The target is an AraC-family transcriptional regulator from Pseudomonadota, possibly a single domain of it.

Target sequence: MIPGGRCAVLRVVGNTDNLEPAALYLYRDWLPASGEEVRDFPLYCQRLAFLPEVPEHEAIAELFLPLK

Starting nanobody, numbered sequentially along the chain: DVQLVESGGGVVQPGGSLRLSCVASGYSLRLGSVGWYRQAPGKEREKVAHITTAGSTDYADSAKGRFTISRDESKNTVYLQMNSLRPEDTAAYYCRADAHFLDRSYWGQGTLVTVSS

Predicted complex (target, then binder):
């Protein structure tokens, strides 16, 4: 189930190994600078384009950080 | 490779304290929720404590007021401070990390806690 409400959204291109660095950026760099507060719901991911429809280096996912 | 390694278990008298540690490698514990579970011989594994990415904590009734979960991002470690230990706290204690954005969960191998006279 995808929660409603405000989210910071970050698009990530490439294989799954790119997801962790992007998630760390949201928590360590973006969030402290943003002035936002997170909701008590975990960071989640939606895959927009992936194998077999596209090669791995063209895969697209979006990370969602739920905000208050 | 993700590994969770628990430590800090041992033998302690009733009323004593222990601090368990769960150190992760290959995954940053900041990115998901982390919990402590325990399993006594002949019993099912049960949740003891849980901490979310937002820092909210939740405890089993048997642990409330005695146990405290905390996270130290700089050491990629989650702790369970156990005070006022009782014989019924005797169990193997396991760390579990949930990486929700990867749809994965990771378990440690466990550390044994024995509370006896």

All structures and changes in binding described here are computed predictions, not measurements.

## Design 1: CDR2 and CDR3

T52H, S56H and F101W together are predicted to weaken binding greatly. In the parent, the starting nanobody, Thr52 and Ser56 hydrogen-bond to target Asp40, while Phe101 sits against target Leu19, Glu20, Ala23, Leu43, Tyr44 and Leu63. The variant has no reliable pose, but larger rings may crowd both sites.

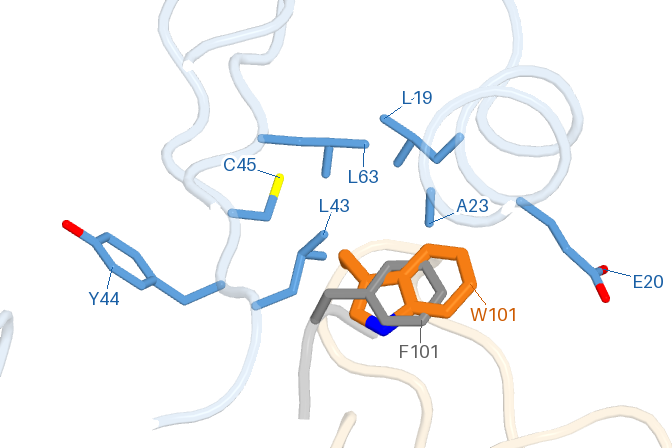
F101W near target Leu19, Leu43 and Tyr44, with the old side chain gray, the new one orange and target residues blue. Only one of the repeated predictions is pictured each time, with dashes for its possible hydrogen bonds; the text counts only contacts that most of the models share.

## Design 2: CDR1

The mutations S28H, R30L and L31D are predicted to weaken binding sharply. The parent's Ser28 makes a backbone hydrogen bond to target Glu20, Arg30 rests on target Tyr27, and Leu31 touches helix residues Glu20, Ala23, Leu24 and Tyr27. The new pose is uncertain, though aspartate plausibly suits this largely nonpolar patch poorly, especially beside a glutamate.

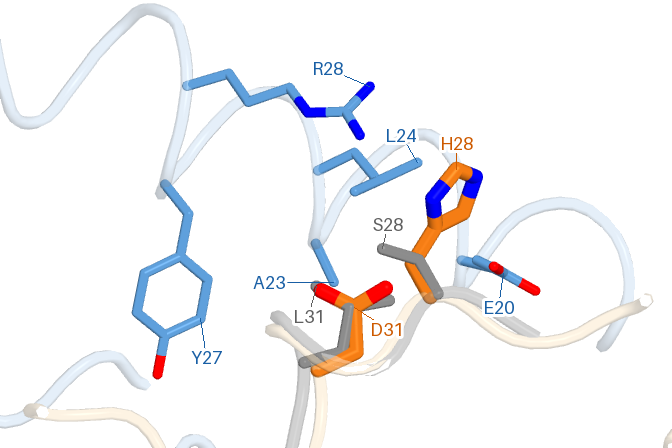
L31D and S28H laid onto the parent's pose, near target Glu20, Leu24 and Tyr27.

## Design 3: Positions 27, 52 and 101

With Y27D, T52N and F101R, predicted binding is much weaker. No dependable complex emerges. Binder Tyr27 only grazes target Glu20 in the parent, but aspartate could bring like charges together, and arginine puts a charge where Phe101 had mostly hydrophobic neighbors.

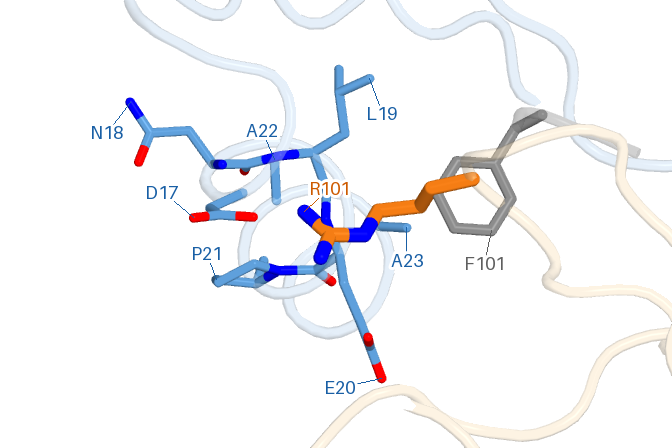
F101R laid onto the parent's pose, near target Leu19, Glu20 and Ala23.

## Design 4: CDR1 and CDR2

Combining Y27S, R30I, T52F and A54V is predicted to weaken binding markedly. The binder cannot be placed with confidence. Phenylalanine lacks the hydroxyl that Thr52 offers target Asp40, and valine adds bulk where Ala54 touches the same aspartate; either could contribute.

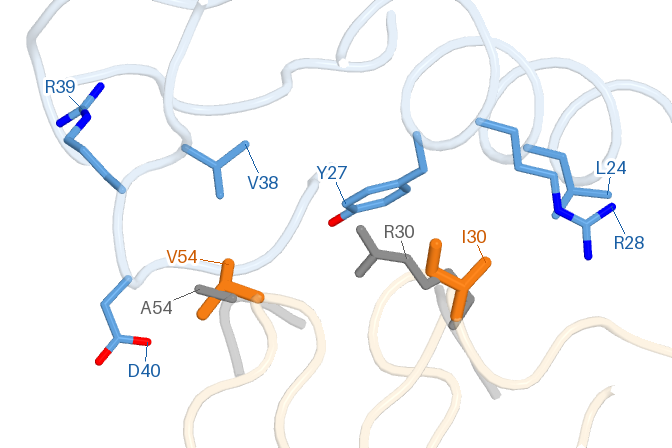
A54V and R30I with target Tyr27, Arg28 and Asp40.

## Design 5: Positions 30, 31 and 100

A large weakening of binding is predicted for R30Y, L31I and H100F. In the parent, Arg30 and Leu31 lie on the target helix and His100 on target Pro42. Isoleucine branches closer to the backbone than leucine and may fit differently, but without a trustworthy pose the cause stays open.

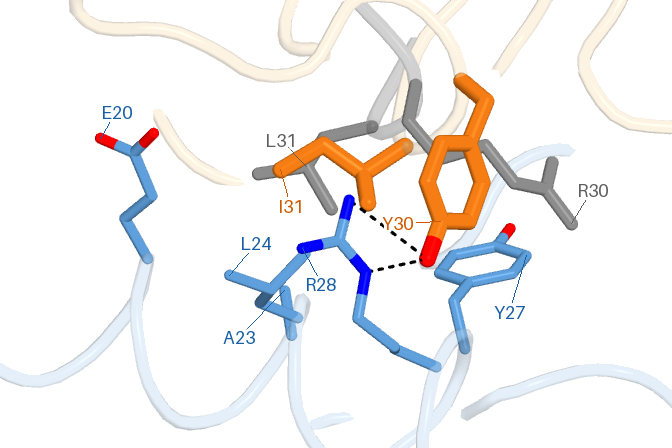
L31I and R30Y beside target Ala23, Leu24 and Tyr27.

## Design 6: All three CDRs

S28P, A54L, S56R and F101L are predicted to weaken binding severely. The complex is too uncertain to read. Proline constrains the backbone where binder Ser28 bonds to target Glu20, and leucine may fill the Phe101 site less completely.

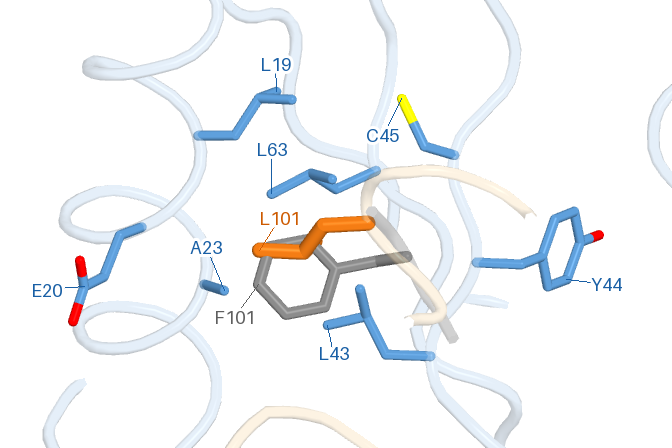
F101L among target Leu19, Leu43, Tyr44 and Leu63.

## Design 7: Positions 32, 56 and 100

G32S, S56R and H100F are predicted to strengthen binding greatly, and this design becomes the parent. Arg56 replaces serine's hydrogen bond to target Asp40 with a salt bridge and packing. Phe100 keeps histidine's contact with target Pro42 and adds Phe41 and Tyr44, a patch suited to a nonpolar ring. Binder Ser28 also gains target Leu24, while position 32 still has no steady contact.

Credit cannot be divided among the mutations. H100F and S56R appeared in designs 5 and 6, so those losses may stem from the accompanying changes.

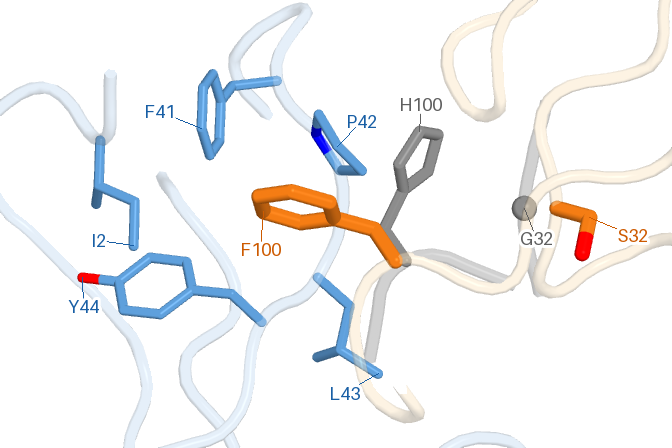
H100F and G32S with target Phe41, Pro42 and Tyr44.

## Design 8: Positions 28, 56 and 100

S28R, R56Y and F100W are predicted to weaken binding substantially. Binder Arg28 keeps serine's contacts but approaches the target's own Arg28, a likely repulsion. Tyr56 touches target Asp40 without a salt bridge, and binder Ala54 loses that residue. Trp100 retains target Phe41 and Pro42 but not Tyr44, so the larger ring does not extend the interface.

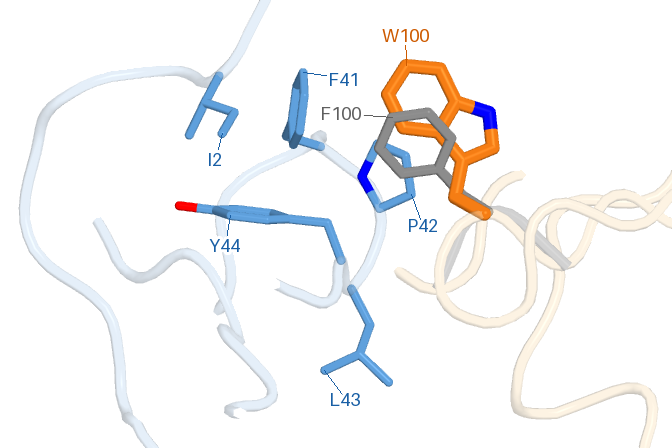
F100W beside target Phe41, Pro42 and Tyr44.

## Design 9: Positions 30, 52, 53 and 100

Predicted binding weakens with R30I, T52R, T53M and F100Y. Ile30 still touches target Tyr27, and Arg52 trades a hydrogen bond for a salt bridge to target Asp40. Where Thr53 made only glancing contact, Met53 meets target Leu43 and Tyr27, with a backbone hydrogen bond to the latter. However, Tyr100 loses target Phe41, and binder Leu31 loses target Glu20 and Tyr27. These losses apparently outweigh the gains.

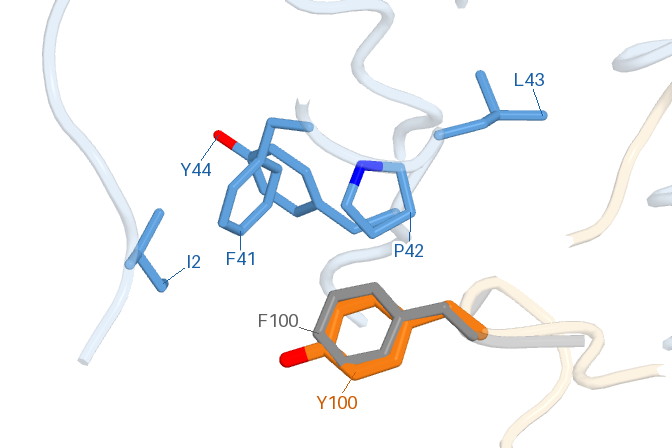
F100Y near target Phe41, Pro42 and Tyr44.

## Design 10: Positions 27, 53 and 100

The set Y27R, T53W and F100I is predicted to weaken binding considerably. Its pose is unresolved. Tryptophan may be too large for the space around binder Thr53, and isoleucine may not span target Phe41, Pro42 and Tyr44 as Phe100 does.

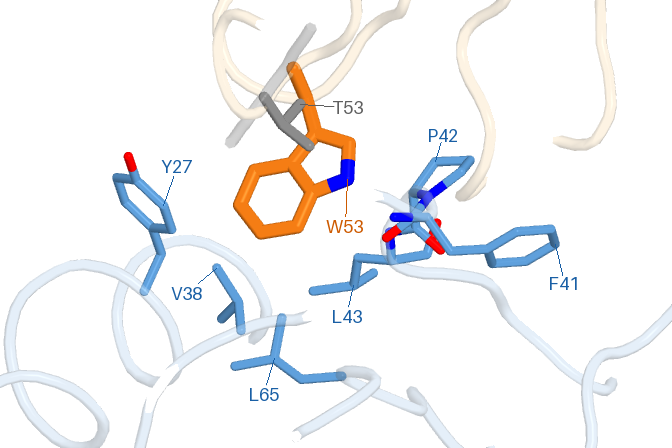
T53W with target Tyr27, Pro42 and Leu43.

## Design 11: Positions 28, 30, 31 and 34

S28T, R30W, L31Y and V34T are predicted to strengthen binding, making this the new parent. Tyr31 preserves leucine's packing on the helix and adds a hydrogen bond to target Glu20. Trp30 lies on target Leu24 and Arg28, whereas arginine lay on target Tyr27. Elsewhere, binder Tyr27 gains target Leu24, Thr53 gains target Tyr27, and Leu102 gains target Glu20.

Thr28 gives up serine's contacts, and position 34 has no steady ones before or after. Broader aromatic coverage of the helix probably explains the gain, though no mutation is tested alone.

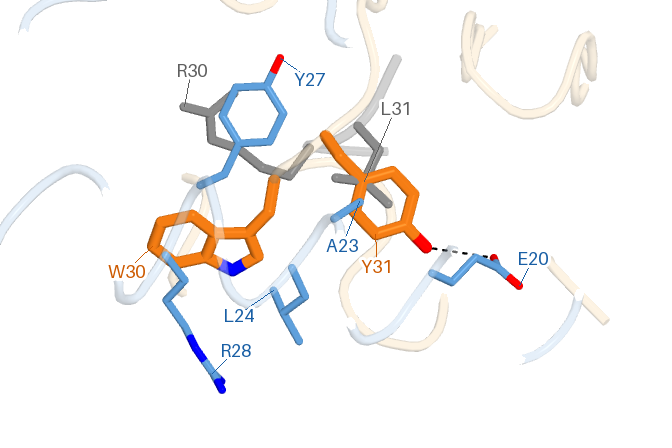
L31Y and R30W with target Glu20, Leu24, Tyr27 and Arg28.

## Design 12: Positions 54, 101 and 104

A54T, F101L and R104K are predicted to weaken binding steeply. No convincing pose is found. The parent's Arg104 merely brushes target Thr16 and Glu20, so likelier causes are losing the Phe101 ring or enlarging Ala54 beside target Asp40.

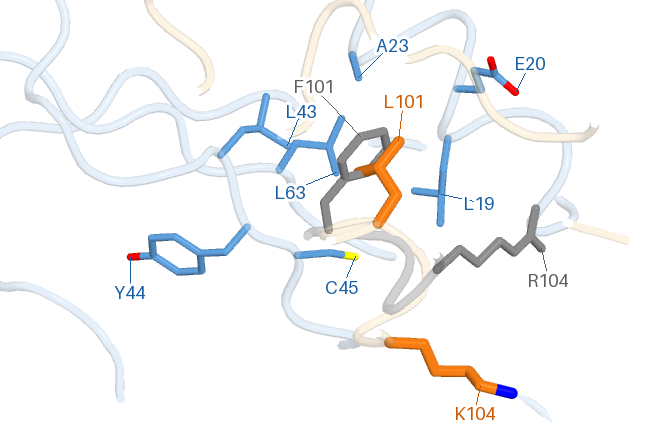
F101L and R104K with target Leu19, Glu20 and Leu43.

## Design 13: CDR3

For F100L, F101Y, L102I and Y106N, the prediction is far weaker binding. The binder's placement is unclear. One ring is removed from the patch around target Pro42, the next gains a hydroxyl in mostly nonpolar surroundings, and the side chain on target Leu19 changes shape. Any of these could disturb packing.

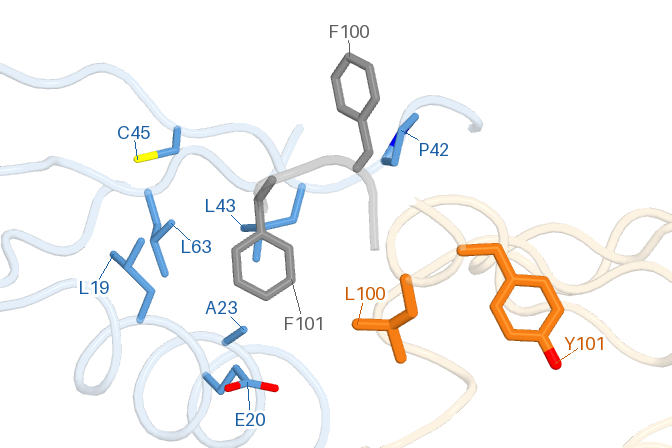
F101Y and F100L laid onto the parent's pose, near target Leu19, Pro42 and Leu43.

## Design 14: Positions 27, 31, 56 and 100

Together, Y27K, Y31N, R56K and F100A are predicted to weaken binding greatly. The model settles on no firm arrangement. Lysine keeps the charge facing target Asp40, but the other mutations strip rings from the target helix and the Pro42 patch, probably costing much buried surface.

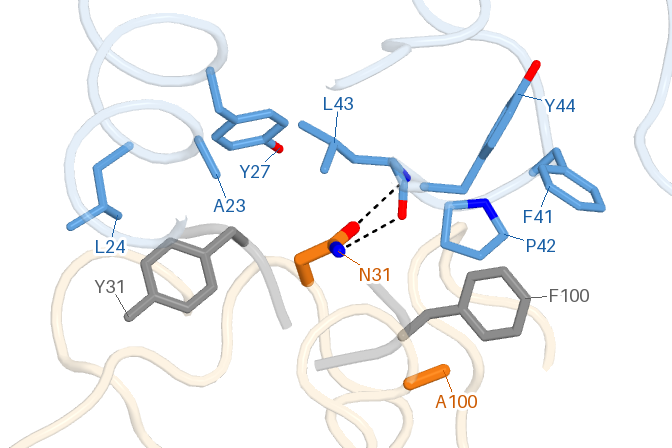
Y31N and F100A with target Leu24, Tyr27, Pro42 and Tyr44.

## Design 15: Positions 52, 54, 100 and 101

Binding is predicted to weaken sharply with T52Y, A54N, F100V and F101I. The resulting pose is unreliable. Larger residues may crowd target Asp40, while branched aliphatic side chains probably cannot reproduce the flat surfaces of binder Phe100 and Phe101.

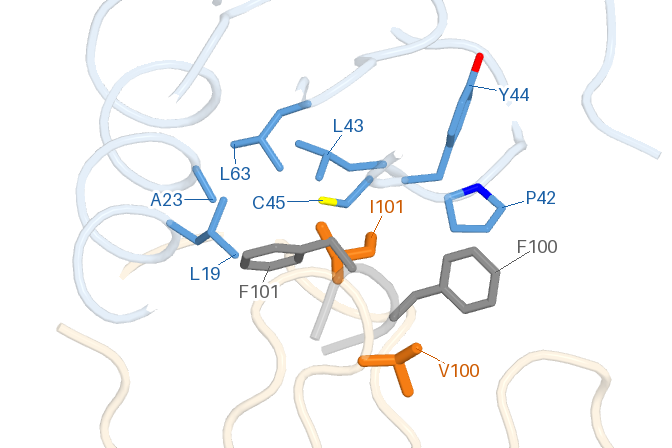
F101I and F100V near target Leu19, Pro42 and Tyr44.

## Design 16: Positions 30, 31 and 56

W30L, Y31L and R56S are predicted to weaken binding markedly. Leu30 only skims target Tyr27 and Arg28, losing tryptophan's packing. Leu31 still covers the helix but cannot hydrogen-bond to target Glu20, and Ser56 reduces the Asp40 salt bridge to a hydrogen bond. The contacts that binder Tyr27, Thr53 and Leu102 gained in design 11 disappear. Binder Thr28 and Tyr27 now engage target Glu20, apparently without compensating.

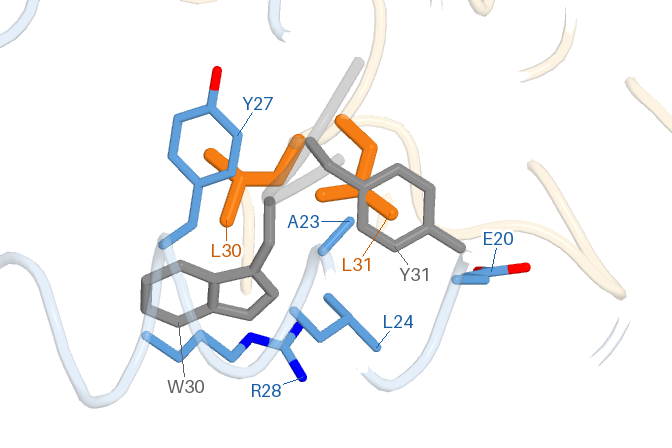
Y31L and W30L with target Glu20, Leu24, Tyr27 and Arg28.

## Design 17: Positions 27, 31, 54 and 106

Y27H, Y31R, A54I and Y106I bring a large predicted weakening of binding. No pose is well supported. Arginine could in principle pair with target Glu20, but may cover the helix less well than binder Tyr31, and Ile54 may crowd target Asp40.

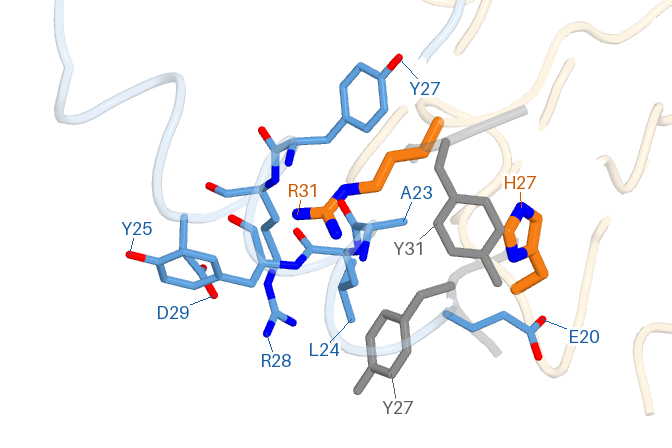
Y31R and Y27H laid onto the parent's pose, near target Glu20, Leu24 and Arg28.

## Design 18: Positions 27, 100, 101 and 102

Y27S, F100Y, F101L and L102V are predicted to weaken binding severely. The geometry of the complex remains doubtful. Smaller side chains replace binder Tyr27, Phe101 and Leu102, plausibly leaving gaps against target Leu24 and Leu19.

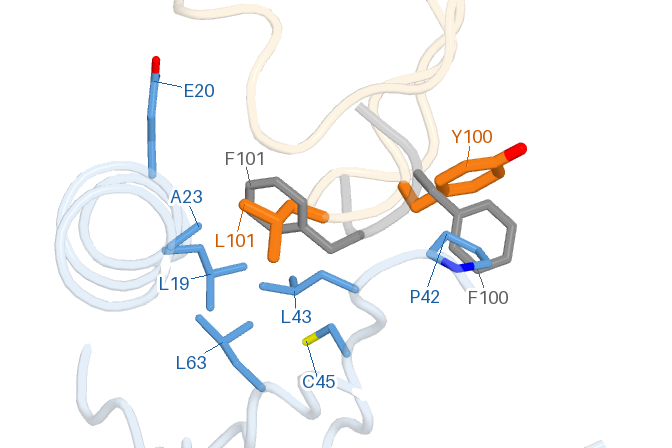
F101L and F100Y with target Leu19, Pro42 and Leu43.

## What the predictions favor

Design 11 is the best overall, with a confidently modelled interface and much stronger predicted binding than the start. It carries S28T, R30W, L31Y, G32S, V34T, S56R and H100F.

Final sequence: DVQLVESGGGVVQPGGSLRLSCVASGYTLWYSSTGWYRQAPGKEREKVAHITTAGRTDYADSAKGRFTISRDESKNTVYLQMNSLRPEDTAAYYCRADAFFLDRSYWGQGTLVTVSS

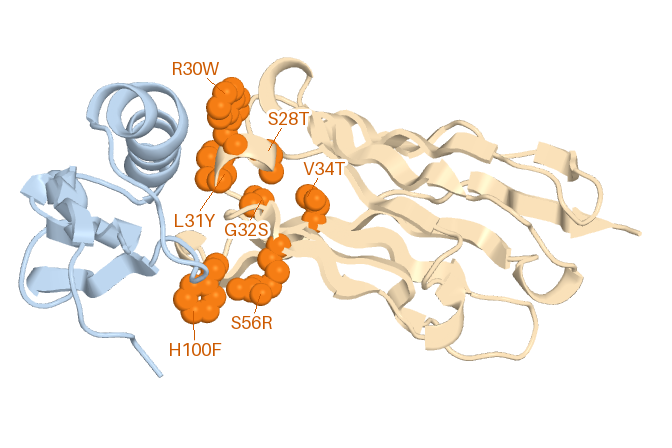
The final complex, target pale blue and binder pale orange, with side chains that differ from the start as orange spheres.

Because mutations always came in groups, preferences at single positions are inferences. On the target helix, the predictions favor aromatic CDR1 residues: Tyr27 against Leu24, Trp30 against Leu24 and Arg28, and Tyr31, which combines packing with a hydrogen bond to Glu20. Around target Asp40, they favor a salt bridge from binder Arg56, with small Thr52 and Ala54 alongside.

In CDR3, they favor Phe100 on target Phe41, Pro42 and Tyr44, Phe101 in the site lined by target Leu19, Ala23, Leu43, Tyr44 and Leu63, and Leu102 on target Leu19. Every design that replaces either phenylalanine, even with another aromatic residue, is predicted to bind more weakly. The predictions also argue against added bulk at binder positions 52 and 54, charge at 31 or 101, and a positive side chain near target Arg28.